# Substitutions in a minibinder against Death-on-curing protein

The target was Death-on-curing protein from Alphaproteobacteria.

Target sequence: MTSKPDVEPVWLPVEEVRKLNAAEVADIGTGAVIADTGAIERALNRPRVLWHYHDERDVVRLACAHTLGLLEERPFGTGNLATGLATLMLFLEANGYRWTGPDGPVLSAYVRALANQRYTEEGLAESLRPDIFPT

Starting binder sequence: MTEAEVDAHFGRKNGALFADFTRRTAATGDEDEEFRLLDEHKEQHHKDRREYNRLMAEAKRAAQ

Predicted starting complex, target first:
């Protein structure tokens, strides 16, 4: 349990997630990247529903919900996995937490495990939680 | 151990564990094996993090 306050999290706007995807795919020259705004909105709504309607107060669990929402909705032509991870990390940072765990291939493997339903959303949260600290 | 020594010790363990994971997953093309290796890595890393937390708490008390 990384957070129990009733204070509503700082939510990421659609445009921040779009910027994260743009940064993730910048190297592949995607000058006509198509983004489905409605799909981004649905993905970002997932953690809001958990907070508002299911009383989810665990910031790590809410962060992982961003990743799962983006992986399920796949709003971008490419880079949905990488964007899902980046969105998770930005949400944590925006809410006063930092990631101190392994980088690169380990994080990619975690997101692929979620994408392949090897891990549940909760399972991912428990896997990441020991390395997430208040700022 | 001081706080700095605890950080260095954990850093070396993290580096070694990360390198081992990267090497072993590069040697396999099997996704099921990759996820098994991830679970193995996670179990050891979580053990190391618990030890880090214990040692860091001791170091901070000793510095008071």
């Amino acid at each position: 349990m990384t957070s129990k306050p009733d204070v509503e999290p700082v939510w990421l706007p659609v445009e921040e997630v779009r910027k994260l995807n743009a940064a993730e795919v910048a190297d592949i020259g995607t000058g006509a990247v198509i983004a489905d705004t409605g799909a981004i909105e649905r993905a970002l709504n997932r953690p809001r529903v958990l907070w508002h309607y299911h009383d989810e107060r665990d910031v790590v669990r809410l962060a992982c919900a961003h990743t799962l929402g983006l992986l399920e909705e796949r709003p971008f032509g490419t880079g949905n996995l990488a964007t899902g991870l980046a969105t998770l990390m930005l949400f944590l940072e925006a809410n006063g937490y930092r990631w101190t765990g392994p980088d690169g291939p380990v994080l990619s493997a975690y997101v692929r495990a979620l994408a392949n339903q090897r891990y549940t959303e909760e399972g991912l949260a428990e896997s990441l939680r020991p390395d997430i600290f208040p700022t | 151990m001081t706080e700095a020594e605890v950080d260095a010790h954990f850093g070396r363990k993290n580096g070694a564990l990360f390198a081992d994971f990267t090497r072993r997953t590069a040697a396999t093309g099997d996704e099921d094996e990759e996820f098994r290796l991830l679970d193995e890595h996670k179990e050891q890393h979580h053990k190391d993090r618990r030890e880090y937390n214990r040692l860091m708490a001791e170091a901070k008390r000793a510095a008071q």

All structures and effects on binding below were computed rather than measured, and are at best plausible predictions.

## 1. F35L+R49Q

In the starting design, the first reference, binder F35 lay against target R112, A113, N116 and R118. Binder R49 hydrogen-bonded to target T100, touched P130 and F133, and formed a salt bridge with D131.

The mutant scored far below the reference and could not be placed reliably on the target. Losing the ring, the charge or both may have been responsible.

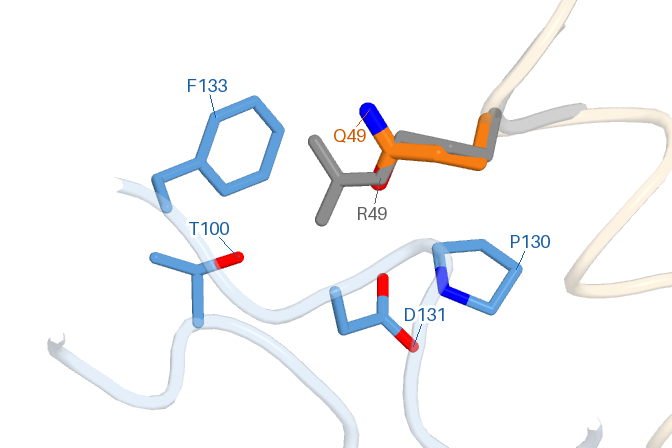
R49Q overlaid on the earlier pose, with the old side chain gray, the new one orange, and target T100, P130, D131 and F133 blue. Only one of the repeated predictions is pictured each time, with dashes for its possible hydrogen bonds; the text goes by what most predictions agree on, which may be fewer bonds.

## 2. K42L

Binder K42 rested on target Y110 and S127 and hydrogen-bonded to Y119 and S127.

Leucine underperformed badly in silico, leaving the binding mode uncertain. Lysine offers a long hydrocarbon stem with a polar tip, and the site probably needed the reach and hydrogen bonding that leucine lacks.

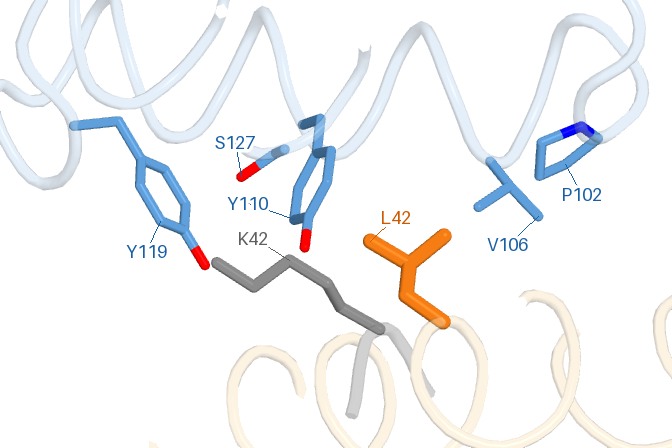
K42L among target P102, V106, Y110, Y119 and S127.

## 3. L38V+R49G

Binder L38 sat against target A109, Y110 and Y119, while binder R49 engaged the target loops carrying T100 and D131.

This pair fell far below the reference, and no dependable complex emerged. Valine shortens a hydrophobic contact, while glycine removes the side chain and can loosen a helix. Their costs could not be separated.

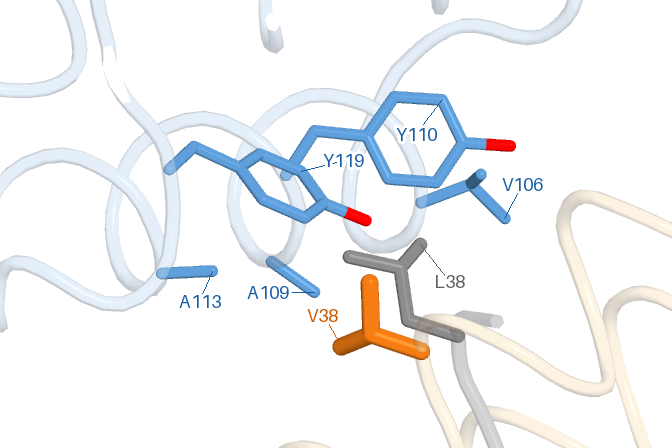
L38V beside target V106, A109, Y110, A113 and Y119.

## 4. E31D+H41F

On the binder's second helix, E31 hydrogen-bonded to target N116, and H41 touched target V106.

The mutant outperformed the starting design in silico and became the reference. D31 formed a salt bridge with target R112, F41 covered target P102 as well as V106, and binder F18 also reached P102. A nonpolar ring plausibly suited this proline and valine patch better than histidine, although the new charge pair may have contributed too.

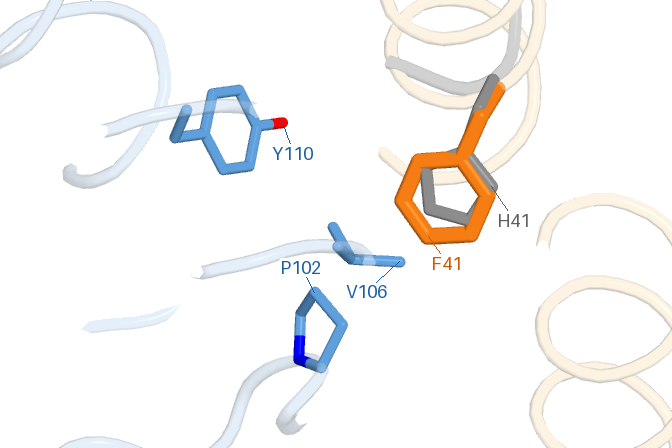
H41F with target P102, V106 and Y110.

## 5. E34Y+D39L

Binder E34 formed a salt bridge with target R112, and binder D39 hydrogen-bonded to target Y119.

Together the substitutions scored below the reference. Y34 leaned on target A109 and R112, while L39 found no lasting partner. The added packing apparently did not repay the lost polar interactions, though neither substitution was isolated.

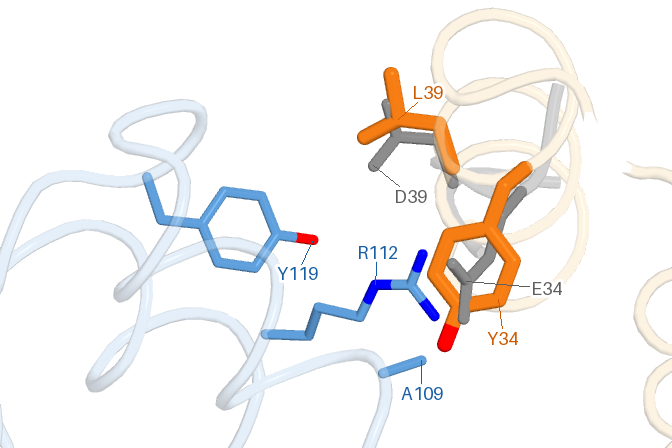
E34Y+D39L near target A109, R112 and Y119.

## 6. F41Y+H46W

Binder F41 covered target P102 and V106. Binder H46 touched target S127 and P130 and hydrogen-bonded to the S127 backbone.

In silico, the mutant underperformed by a wide margin, and its position on the target was unresolved. A hydroxyl may have been unwelcome on the nonpolar patch, or tryptophan may have been too bulky for the histidine's site.

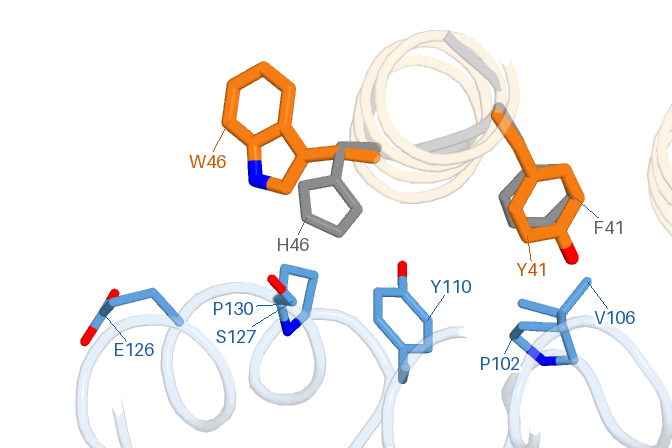
F41Y+H46W overlaid on the earlier pose, with target P102, V106, S127 and P130.

## 7. F35Y

The ring of binder F35 contacted target R112, A113, N116 and R118.

Tyrosine scored below phenylalanine. It kept target A113 and R118 and gained a hydrogen bond to N116, but no longer touched R112, which also lost its salt bridge to binder D31. Accommodating the hydroxyl seemingly cost more than the new bond returned.

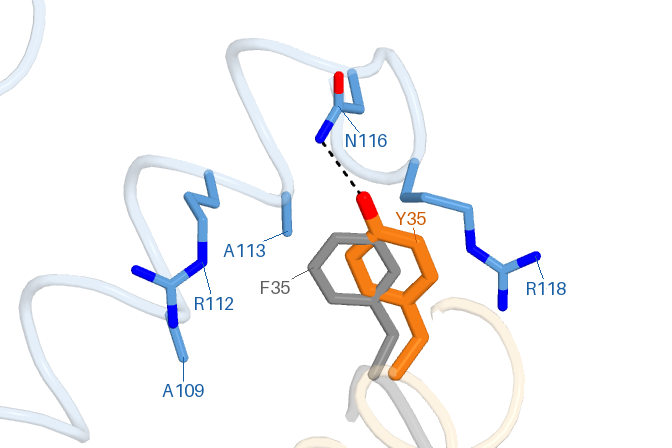
F35Y among target A109, R112, A113, N116 and R118.

## 8. R49E

Binder R49 paired with target D131, hydrogen-bonded to the side chain and backbone of T100, and lay along P130 and F133.

The charge reversal landed far below the reference, with no trustworthy placement. Glutamate would face a like charge at target D131 and cannot donate arginine's hydrogen bonds. This single substitution suggested that losing R49 had also hurt mutants 1 and 3.

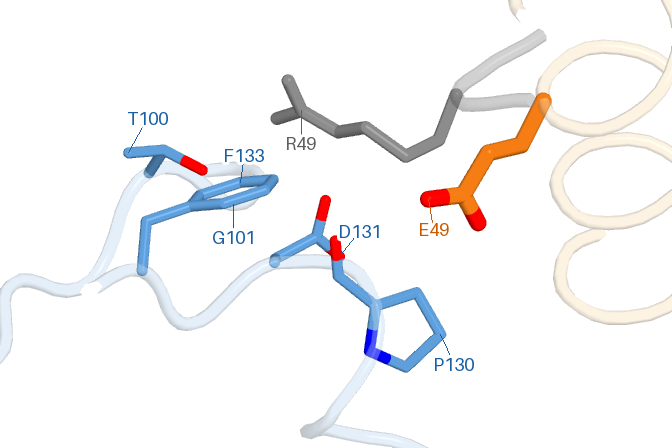
R49E facing target T100, G101, P130, D131 and F133.

## 9. F18Y

Binder F18, on the first helix, lay against target P102.

The mutant scored about level with the reference and was not kept. Y18 touched target P102, P105 and V106, a surface that phenylalanine had also reached in earlier models. The hydroxyl appeared to be tolerated without adding anything.

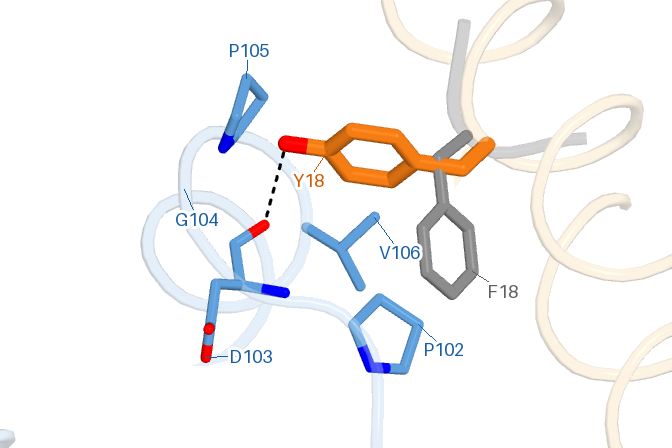
F18Y along the target stretch from P102 to V106.

## 10. F35Y+H45Y

Binder F35 sat among target R112, A113, N116 and R118. Binder H45 touched target P102 and D131, hydrogen-bonding to the latter.

The combination greatly underperformed in silico. Y45 kept the histidine's contacts, but Y35 now met target R118 and Y119. Binder D31, D39 and K42 lost, respectively, the salt bridge to target R112, the hydrogen bond to Y119 and the packing against S127. Since F35Y alone had cost less, the larger ring at 45 may have added strain across the interface.

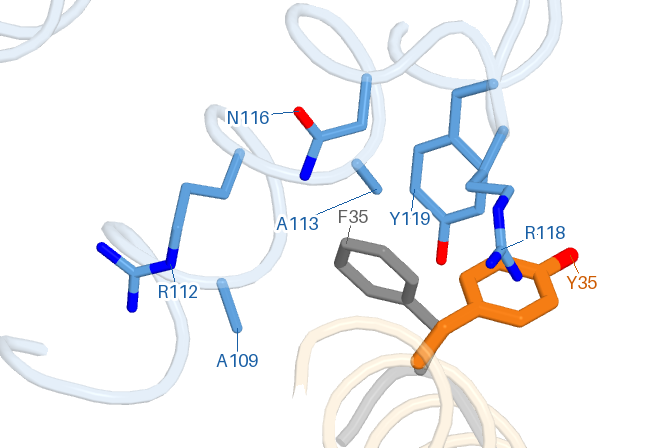
F35Y with target R112, A113, N116, R118 and Y119.

## 11. D39E

Binder D39 made a hydrogen bond to target Y119.

Glutamate scored above the reference, and this mutant took its place. E39 kept the bond and also packed against target Y119, probably thanks to its extra methylene. Nearby, binder E34 settled onto target A109 and R112, binder D31 switched from target R112 to N116, and binder F35 drew away from both of those residues. The gain may have reflected this whole adjustment.

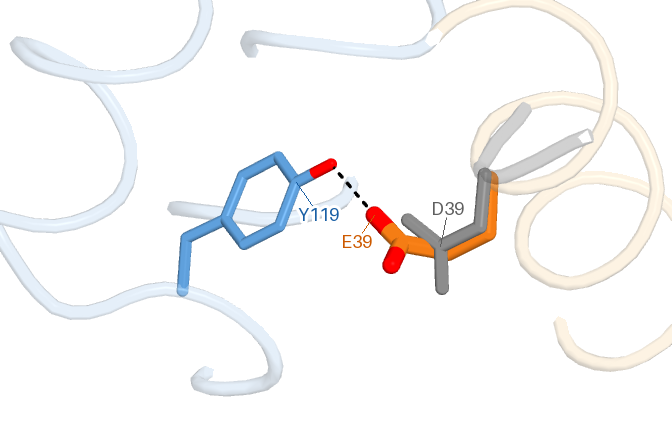
D39E next to target Y119.

## 12. E34S+R49E

Binder E34 touched target A109 and paired with R112, while binder R49 held target T100, P130, D131 and F133.

The result lay far below the reference, without a convincing bound arrangement. R49E had done the same alone, so little could be learned about serine at 34.

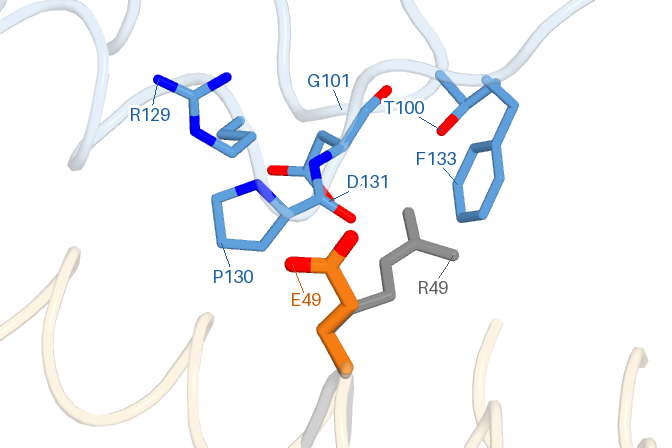
R49E overlaid on the earlier pose, near target T100, P130, D131 and F133.

## 13. E39V+R49H

Binder E39 packed against and hydrogen-bonded to target Y119. Binder R49 linked target T100 and D131 while touching P130 and F133.

This mutant underperformed heavily in silico. V39 made no persistent contact, and H49 retained only target P130. Binder F18 lost target D103, P105 and V106, although binder T22 picked up P105. Histidine, shorter and mostly neutral, was probably a poor stand-in for arginine, but valine may have shared the blame.

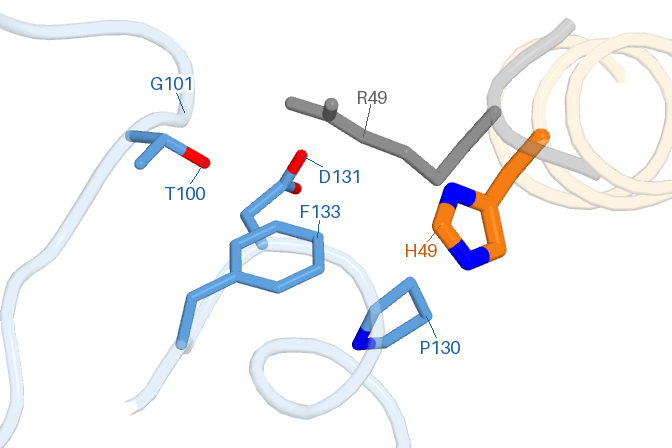
R49H beside target T100, G101, P130, D131 and F133.

## 14. N14T+F18S

On the binder's first helix, N14 only grazed target P102, whereas F18 covered target P102, D103, P105 and V106.

The pair outperformed the reference in silico and was carried forward. T14 packed against target P102, S18 merely brushed P102 and V106, and binder T22 gained target P105. Smaller side chains may have let the helix settle differently, but the contacts did not clearly explain a gain after losing the ring.

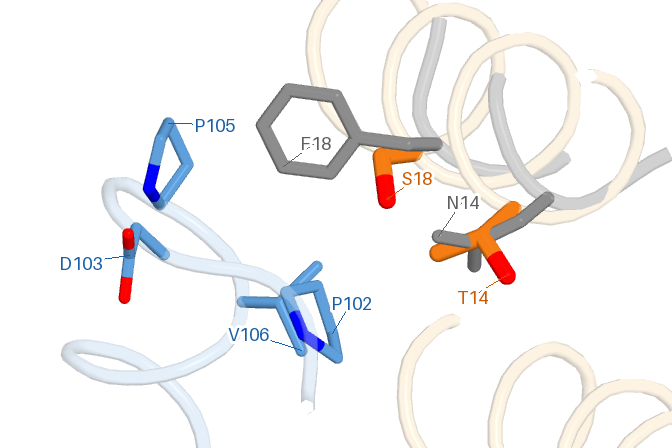
N14T+F18S with target P102, D103, P105 and V106.

## 15. L38V+K42H

Binder L38 contacted target A109, Y110 and Y119. One turn along, binder K42 lay on target Y110 and hydrogen-bonded to Y119 and S127.

The mutant scored far below the reference and yielded no reliable docking geometry. As with leucine, histidine at 42 probably could not reproduce lysine's reach and charged tip. Valine's share remained unknown.

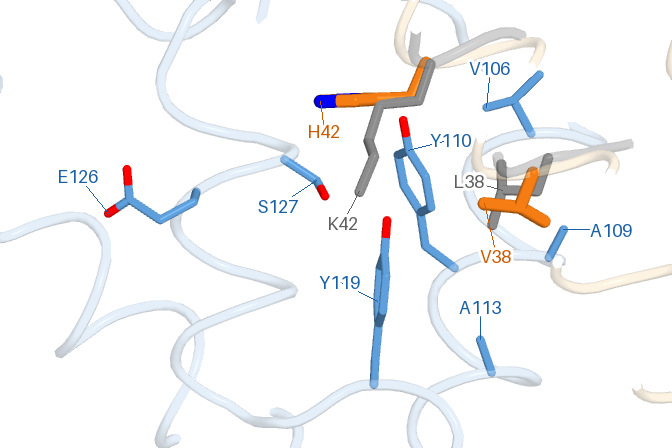
L38V+K42H near target A109, Y110, Y119 and S127.

## 16. T14S

Binder T14 rested against target P102.

Serine scored roughly the same, and the reference kept threonine. Without the methyl group, S14 had no consistent target contact, which suggested that this packing mattered little and was unlikely to explain mutant 14 by itself.

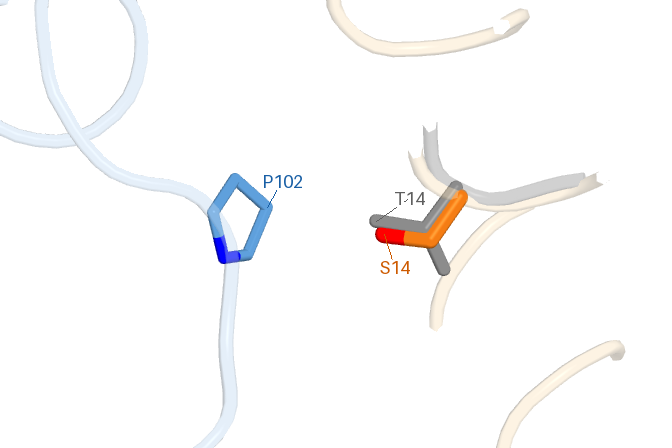
T14S beside target P102.

## 17. L38T+Y52G

Binder L38 nestled against target A109, Y110 and Y119, while binder Y52 made only glancing contact with target F133.

The mutant was on a par with the reference and was not adopted. T38 touched only target Y110, G52 had no stable partner, and binder D31 lost its hydrogen bond to target N116. Because threonine is about the size of valine, the drops in mutants 3 and 15 more likely came from R49G and K42H.

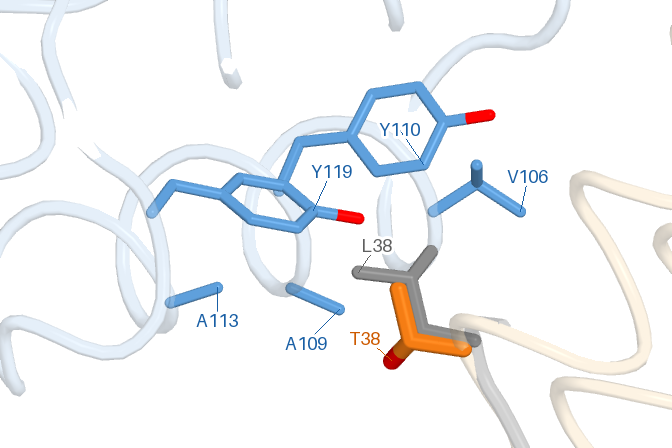
L38T among target V106, A109, Y110, A113 and Y119.

## The final design and what the predictions favored

The best design was mutant 14, carrying N14T+F18S+E31D+D39E+H41F. It scored far above the start, with a confidently predicted interface.

Final binder sequence: MTEAEVDAHFGRKTGALSADFTRRTAATGDDDEEFRLLEEFKEQHHKDRREYNRLMAEAKRAAQ

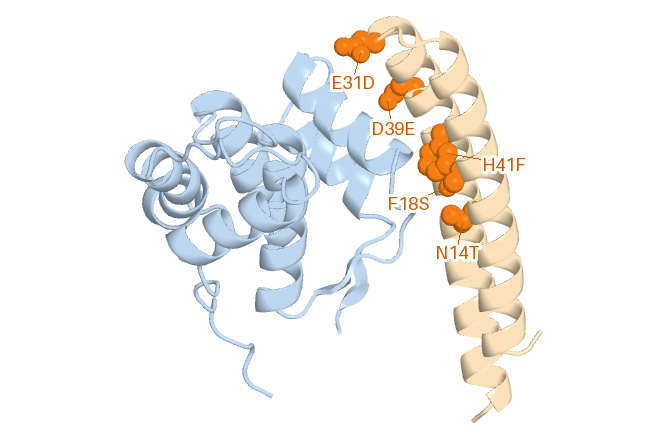
The final complex, with the target pale blue, the binder pale orange and the side chains that differ from the start as orange spheres.

The predictions favored an interface carried by the binder's second helix, above all by long, positively charged side chains: K42 reaching target Y119 and S127, and R49 joining target T100 and D131. Every mutant that replaced either scored far lower. Glutamate was preferred to aspartate at binder 39, against target Y119, and phenylalanine to tyrosine at binder 35, against target A113 and R118.

On the weaker evidence of paired substitutions, the predictions also favored a nonpolar ring at binder 41 over target P102 and V106, acidic residues at binder 31 and 34 near target N116 and R112, and histidines at binder 45 and 46 facing target D131 and S127. Binder positions 14, 18, 38 and 52 appeared more forgiving and accepted smaller side chains.

The changes to avoid, by these predictions, were shortening binder 42 or 49 or removing their charge, adding a hydroxyl at 35 and, less certainly, enlarging the rings at 41, 45 and 46 or trading the acids at 34 and 39 for hydrophobic residues.